A binder for this site on a GreA/GreB family elongation factor from Cytophagales must cover greasy leucine, methionine and tyrosine side chains while satisfying the amides and charges among them. The binder here is a nanobody, numbered sequentially along its chain. All structures and binding effects are computed, not measured.

Target: MMTTGQKRIVTLEDYNRLMQLIEPLRVKREMPLHVEHLLARLGNAELVDQQEVGKNIITMNTKMLLKNLSNGREAQITLAYPKEANHLNSRISIFSDIGVSLLGSKRGEVVTWQTPVGQGQFCVEEVLYQPEAAKEFQL

Starting nanobody: QVQLVESGGGLVQAEGSLRLSCLVSGDIANAFIIGWYRQAPGKQREFVARILAFGKINYADSVRGRFTISKDNSKKTLYLQMGSLQPEDTAVYYCRLLDNNDYWGQGTQVTVSS

Folding the sequences together gives this model.
């Protein structure tokens, strides 16, 4: 099944916006480890136009239902750009281990990331809102 | 405001070669996504080739090994060298630059006869 390092699907528009955020950090050599991981994933991603991305792909600003496979608990989260992240509204920053793990995954996939108590395994159960499927394109 | 102007299209026989150019009115050295798309009659516009960050290049499977994308930052020009052309390559070819805005050229017609 999918593991860390698997090729992910990312829209050209998300790629472009993320690169614009990462590049200043890269030039100044101020990248946290999870941003380095994000850059590596973007470098290996399968890029698609936002008008052609499948509705079950986790793109930026996608709201999803996650299921923790160890205890069955579920949570709704939105994958957000850093400026728009807000834990009170479950908007998880792309500049986080969780965010990097989710970008470009697909409904039904198991994703992993490090938690304070070890490595978590979560299933992307449902895509509740994807901007591209709703034709809400942002440039 | 950025403008893109394609040139170099025309009629060519199968197995022939053609080089497309796209002159950009803005800086292309720092563009993270610049490339070529094409649209055949009655079909959706499709990706052909692009240059990404750090010079990484993607090709559509249908053109890999036959087409070569390149750019010259000093001339602000994107190129598409097309070889081993086949009738199914007939289309209007568009240059695209994605920065803060999504810029497209007007297109240049390529027609490949058998």

The starting nanobody is the first baseline. Substitutions are always in the binder, and the residues they contact belong to the target.

## Design 1

Phe32 to Leu and Ile33 to Ser alter CDR1, where Phe32 touches target Met19, Gln20 and Glu23, and Ile33 touches Leu12, Tyr15 and Asn16. Arg50 to Phe (CDR2, against Leu12) and Asp99 to Pro (CDR3, backbone bonded to Asn16) accompany them. Is predicted binding improved?

Result: No, it is far worse, with no reliable pose. Serine may leave Ile33's nonpolar partners uncovered.

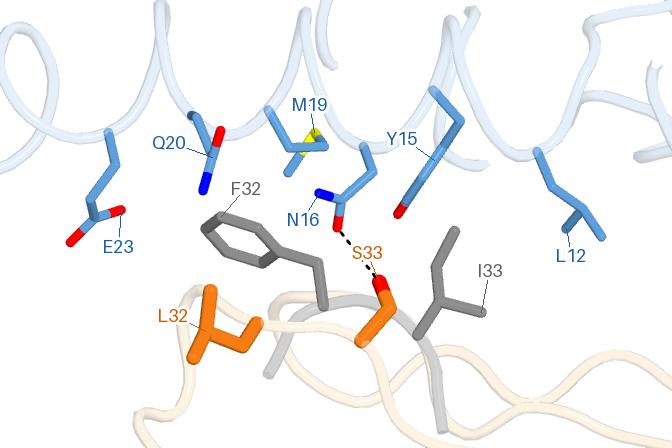
Phe32 to Leu and Ile33 to Ser near target Tyr15 and Met19, with old side chains gray, new ones orange and target residues blue. Here and below, any dashes link polar atoms that lie close in one sampled model; the text counts only contacts that most of the models share.

## Design 2

Phe32 to Leu joins Ala53 to Thr, Arg96 to His and Asp102 to Thr. Ala53's backbone hydrogen-bonds to target Tyr15, Arg96 forms salt bridges with Glu13 and Asp49, and Asp102 has no steady partner. Is predicted binding increased, decreased or unchanged?

Result: Greatly decreased, and the placement is uncertain. Histidine, shorter and mostly neutral, probably cannot replace those salt bridges.

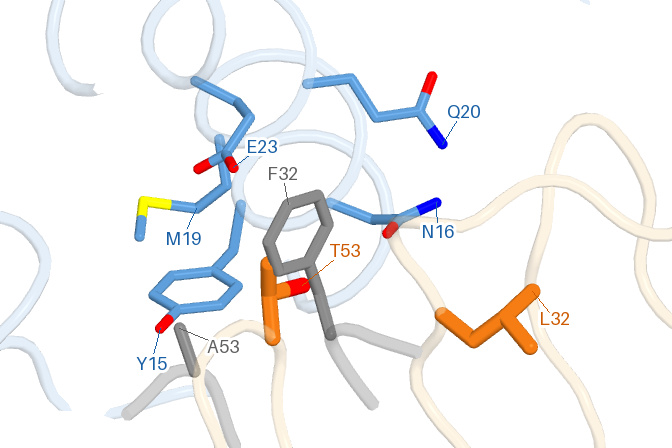
Phe32 to Leu and Ala53 to Thr near target Tyr15 and Met19.

## Design 3

Leu52 to Phe, Asn58 to Tyr, Leu98 to Gln and Asp99 to Ser come together. Leu52 rests on target Tyr15 and Leu47, Asn58 grazes Leu47, Leu98 meets Leu12, Glu13 and Asn16, and Asp99 bonds to Asn16. Is predicted binding preserved?

Result: No, it falls sharply, without a dependable pose. Two added rings might crowd target Leu47.

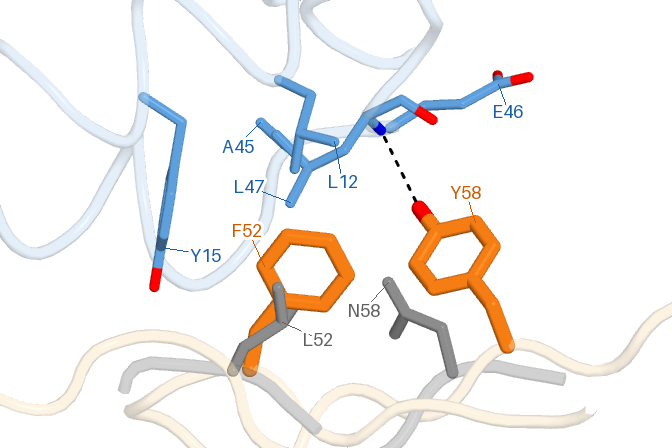
Leu52 to Phe and Asn58 to Tyr near target Tyr15 and Leu47.

## Design 4

This design combines Ala53 to Leu, at the bond to target Tyr15, with Leu98 to Tyr and Asp99 to Thr, both beside Asn16, and Asp102 to Asn. Is it a predicted improvement?

Result: No, it is a large step backward, with no settled docking. Extra bulk at 53 or 98 may fit poorly.

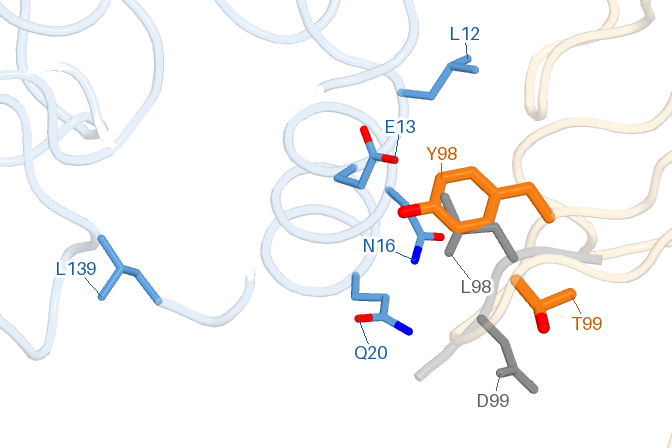
Leu98 to Tyr and Asp99 to Thr near target Glu13 and Asn16.

## Design 5

Phe32 to Asn and Ile33 to Val shrink side chains lying along the target's Leu12–Glu23 stretch. Asn58 to Gln, near Leu47, and Leu98 to Ile, against Leu12, join them. Does predicted binding rise, fall or hold?

Result: It falls steeply. No trustworthy pose emerges to show why.

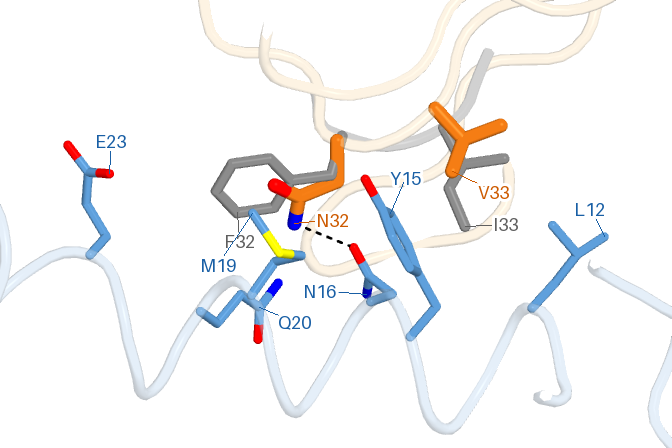
Phe32 to Asn and Ile33 to Val near target Asn16 and Met19.

## Design 6

The substitutions are Phe32 to Met, Ile33 to Leu, Leu52 to Arg and Asp102 to Leu. Ile33 and Leu52 both touch target Tyr15. Is binding expected to be preserved?

Result: No, it is greatly reduced, and the pose is unresolved. A charge at 52 plausibly suits target Tyr15 and Leu47 poorly.

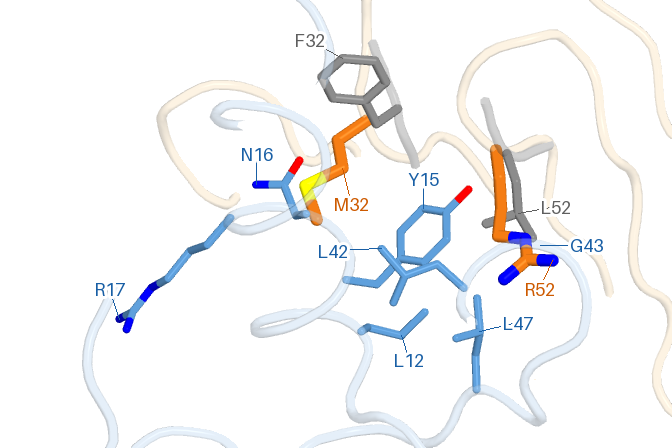
Phe32 to Met and Leu52 to Arg, overlaid on the baseline pose near target Tyr15 and Leu47.

## Design 7

Ile33 to Val and Arg50 to Lys alter contacts with target Leu12, while Ala53 to Thr and Asp99 to Asn sit at the backbone bonds to Tyr15 and Asn16. Does this beat the baseline in prediction?

Result: No, it is far behind and cannot be placed reliably. Even conservative changes can add up, though the cause is unclear.

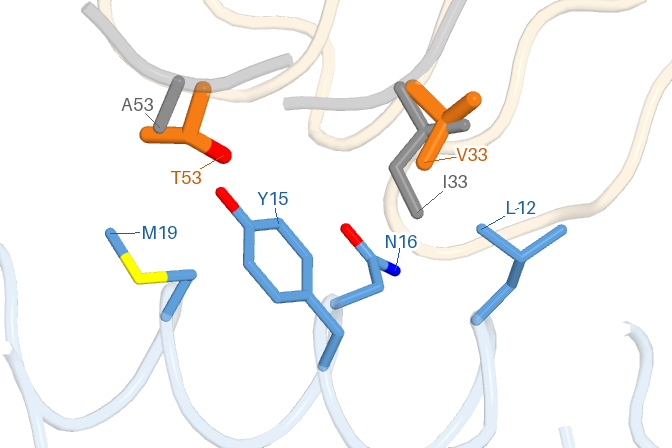
Ala53 to Thr and Ile33 to Val, overlaid on the baseline pose near target Leu12 and Tyr15.

## Design 8

Phe32 to Trp and Asn100 to Gln enlarge residues that contact target Gln20, Asn100 through a hydrogen bond. Arg50 to Ser and Leu52 to Asp replace contacts with Leu12 and Leu47, respectively. How does predicted binding respond?

Result: It decreases greatly, leaving no credible pose. Burying aspartate against nonpolar groups is probably costly.

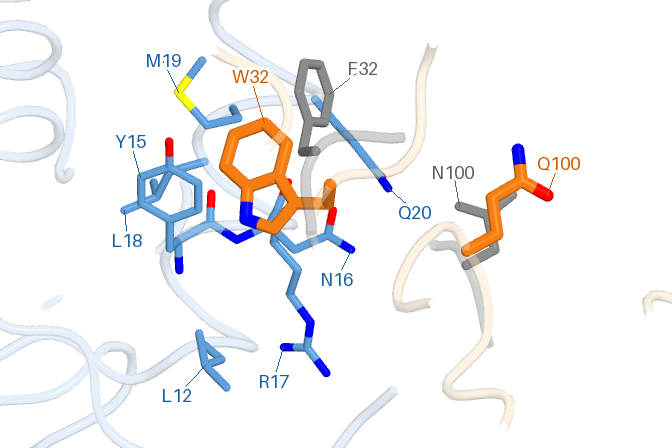
Phe32 to Trp and Asn100 to Gln, overlaid on the baseline pose near target Asn16 and Gln20.

## Design 9

Phe32 to Met, Arg50 to Tyr, Lys56 to Ser and Asp99 to Leu come together. Lys56 hydrogen-bonds to target Gly43's backbone. Does predicted binding hold up?

Result: No, it drops sharply, and the docking is uncertain. Serine may be too short to reach target Gly43.

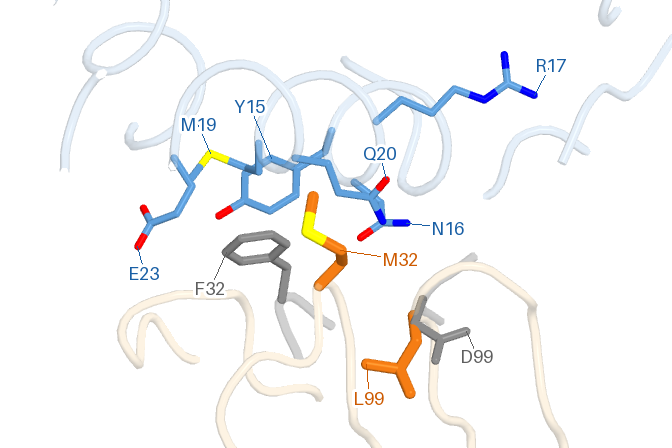
Phe32 to Met and Asp99 to Leu, overlaid on the baseline pose near target Asn16 and Gln20.

## Design 10

Ala31 to Val and Asp102 to Asn change residues without steady partners. Phe54 to Trp changes the CDR2 ring against target Met19, Arg26 and Leu39, and Asp99 to Asn sits at the bond to Asn16. Is this a predicted improvement?

Result: Yes, a large one, and all four enter the baseline. Trp54 keeps the ring's contacts and adds a hydrogen bond to target Glu23. Asn99 keeps the backbone bond, while Leu98 loses target Leu12. The indole NH and the removal of two negative charges near an acidic surface may both help, but neither is isolated.

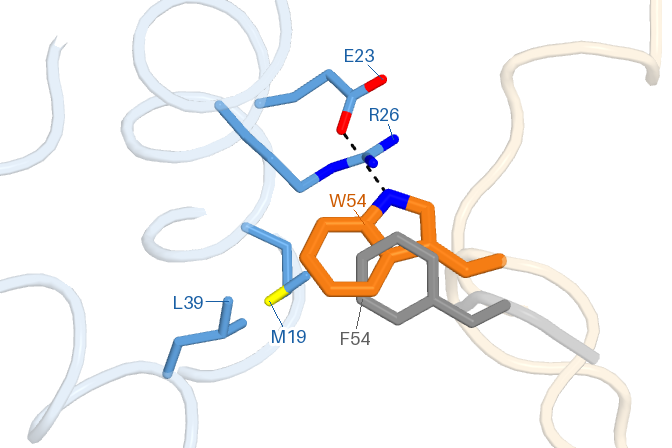
Phe54 to Trp among target Met19, Glu23, Arg26 and Leu39.

## Design 11

Ala29 to Arg, at a position without steady contact, joins Phe32 to Pro, Trp54 to Leu and Asn58 to Gln. Phe32 and Trp54 share target Met19 and Glu23. Is predicted binding increased, decreased or unchanged?

Result: Greatly decreased, with no reliable placement. Leucine cannot donate Trp54's hydrogen bond, which may contribute.

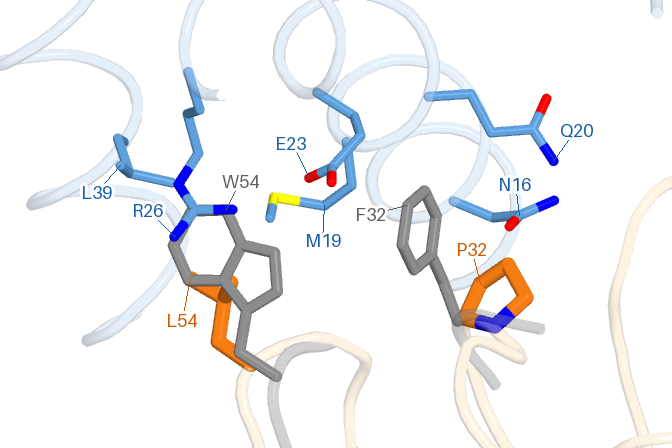
Trp54 to Leu and Phe32 to Pro near target Met19 and Glu23.

## Design 12

Phe32 to Leu, Arg50 to Phe and Lys56 to Thr alter contacts with target Met19, Leu12 and Gly43, respectively. Asn100 to Met replaces a residue now just brushing Asn16 and Gln20. Is predicted binding preserved?

Result: No, it is much reduced, without a settled pose. Losing two positive charges may matter.

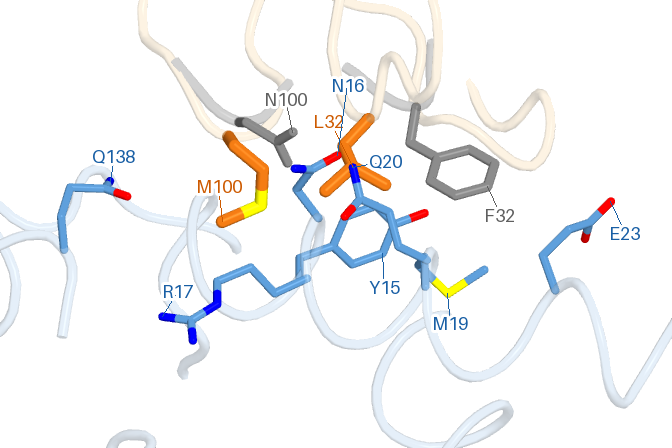
Phe32 to Leu and Asn100 to Met, overlaid on the baseline pose near target Asn16 and Gln20.

## Design 13

Phe32 to Tyr and Arg50 to Lys accompany Ala53 to Gly and Asn58 to Gly. Ala53 bonds to target Tyr15 and now also touches Met19. Is this expected to improve on the baseline?

Result: No, it is far worse, and its pose is doubtful. Two glycines may loosen CDR2.

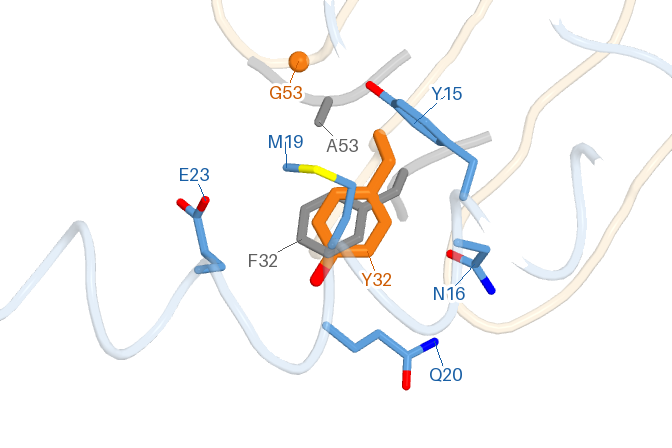
Phe32 to Tyr and Ala53 to Gly near target Tyr15 and Met19.

## Design 14

Phe32 to Tyr and Trp54 to Phe change both rings touching target Glu23. Lys56 to Arg, at Gly43, and Asn58 to Gln, near Leu47, join them. Does predicted binding rise, fall or hold?

Result: It falls greatly. Arg56 keeps the bond to target Gly43, but neither ring retains Glu23, Gln58 has no steady partner, and Leu98 trades Asn16 for Leu12. This supports a role for Trp54's hydrogen bond without proving it.

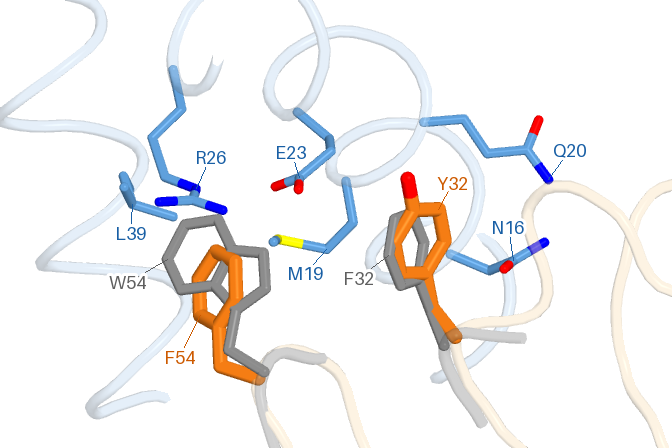
Phe32 to Tyr and Trp54 to Phe near target Met19 and Glu23.

## Design 15

Asn30 to Pro, at a position without steady contact, joins Phe32 to Asn, Asn58 to Gln and Leu98 to Ile. Phe32 covers target Met19, Gln20 and Glu23, and Leu98 touches Glu13 and Asn16. Is predicted binding preserved?

Result: Preserved and improved, so all four enter the baseline. Asn32 only grazes target Asn16, but Val31 now meets Met19 and Gln20, its backbone bonding to Gln20. Ile98 touches target Leu12 and adds a backbone bond to Asn16, while Ala53 loses its bond to Tyr15. CDR1 seems to rearrange, perhaps helped by proline. Three of these substitutions also appear in Design 5, so context evidently matters.

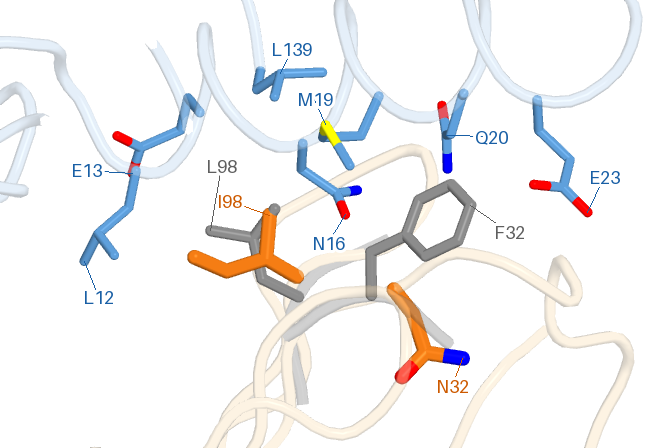
Leu98 to Ile and Phe32 to Asn near target Leu12, Asn16 and Gln20.

## Design 16

Arg50 to Lys, Lys56 to Asp, Arg96 to Asp and Asn99 to Thr alter contacts with target Leu12, Gly43, the Glu13–Asp49 pair and Asn16, respectively. Is this a predicted improvement?

Result: No, it is a large step backward, with no dependable pose. The target's acids probably repel Asp96.

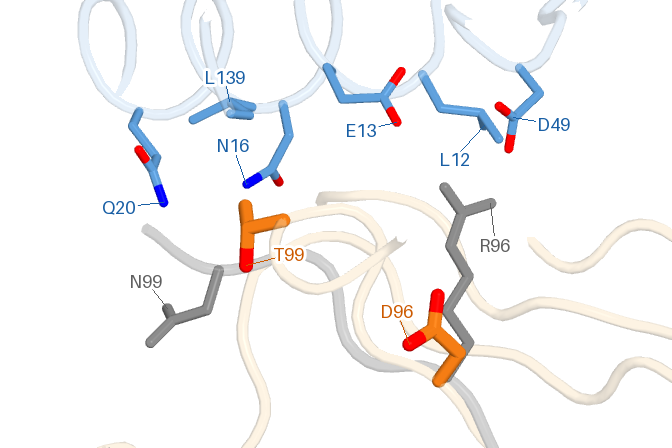
Asn99 to Thr and Arg96 to Asp, overlaid on the baseline pose near target Glu13, Asn16 and Asp49.

## Design 17

Asn32 to Ser, beside target Asn16, joins Ile33 to Phe, Leu52 to Gly and Ala53 to Ser. Ile33, Leu52 and Ala53 all touch target Tyr15. How does predicted binding respond?

Result: It decreases greatly, and the binder shifts. Phe33 reaches target Leu47, but Gly52 and Ser53 lose steady contact, and Val31 leaves Met19, Gln20 and Glu23. New bonds from binder Tyr37 and Arg50 to target Asp49 apparently cannot repay the lost packing.

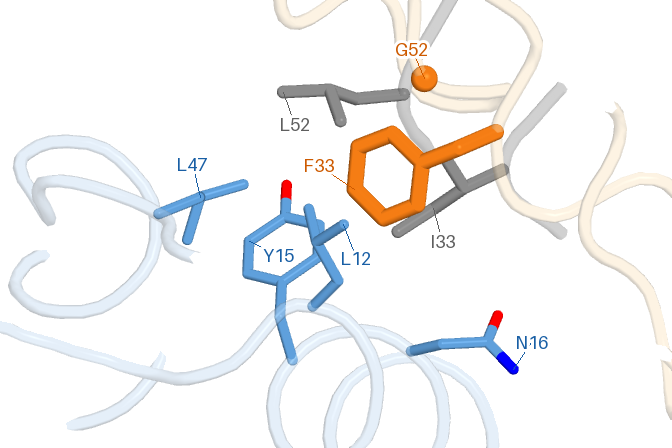
Ile33 to Phe and Leu52 to Gly near target Tyr15 and Leu47.

## What the predictions favor

Design 15 is best overall, predicted to bind far better than the start, with a confidently modelled interface.

Final nanobody: QVQLVESGGGLVQAEGSLRLSCLVSGDIAPVNIIGWYRQAPGKQREFVARILAWGKIQYADSVRGRFTISKDNSKKTLYLQMGSLQPEDTAVYYCRLINNNNYWGQGTQVTVSS

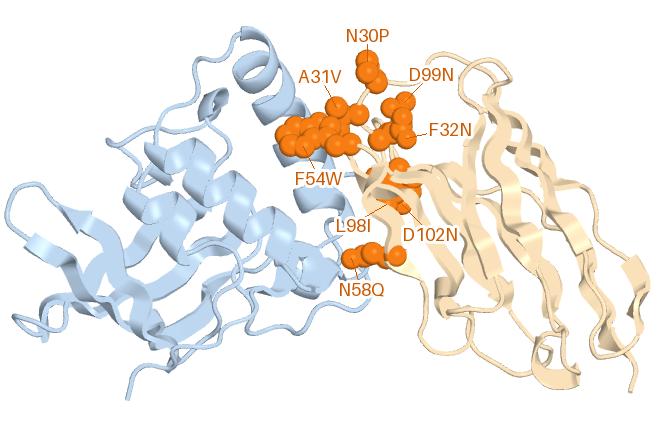
The final complex, with the target pale blue, the binder pale orange and side chains that differ from the start as orange spheres.

Because substitutions come in groups, individual preferences remain inferences. The predictions favor compact nonpolar side chains at binder positions 31, 33, 52, 53 and 98, covering target Leu12, Tyr15, Met19 and Leu47. Position 54 suits a large ring that can also donate a hydrogen bond to target Glu23. Position 32 need not be aromatic when Val31 takes over its contacts.

Around this core, the predictions favor Arg96 between target Glu13 and Asp49, Arg50 against Leu12, and Lys56 reaching Gly43. Neutral Asn102 bonds to target Glu13, while the binder backbone at 31, 98 and 99 satisfies Gln20 and Asn16. The changes to avoid are acids facing the target's acids, charge at 52, loss of the indole at 54 and reshaping of the snug cluster around target Tyr15.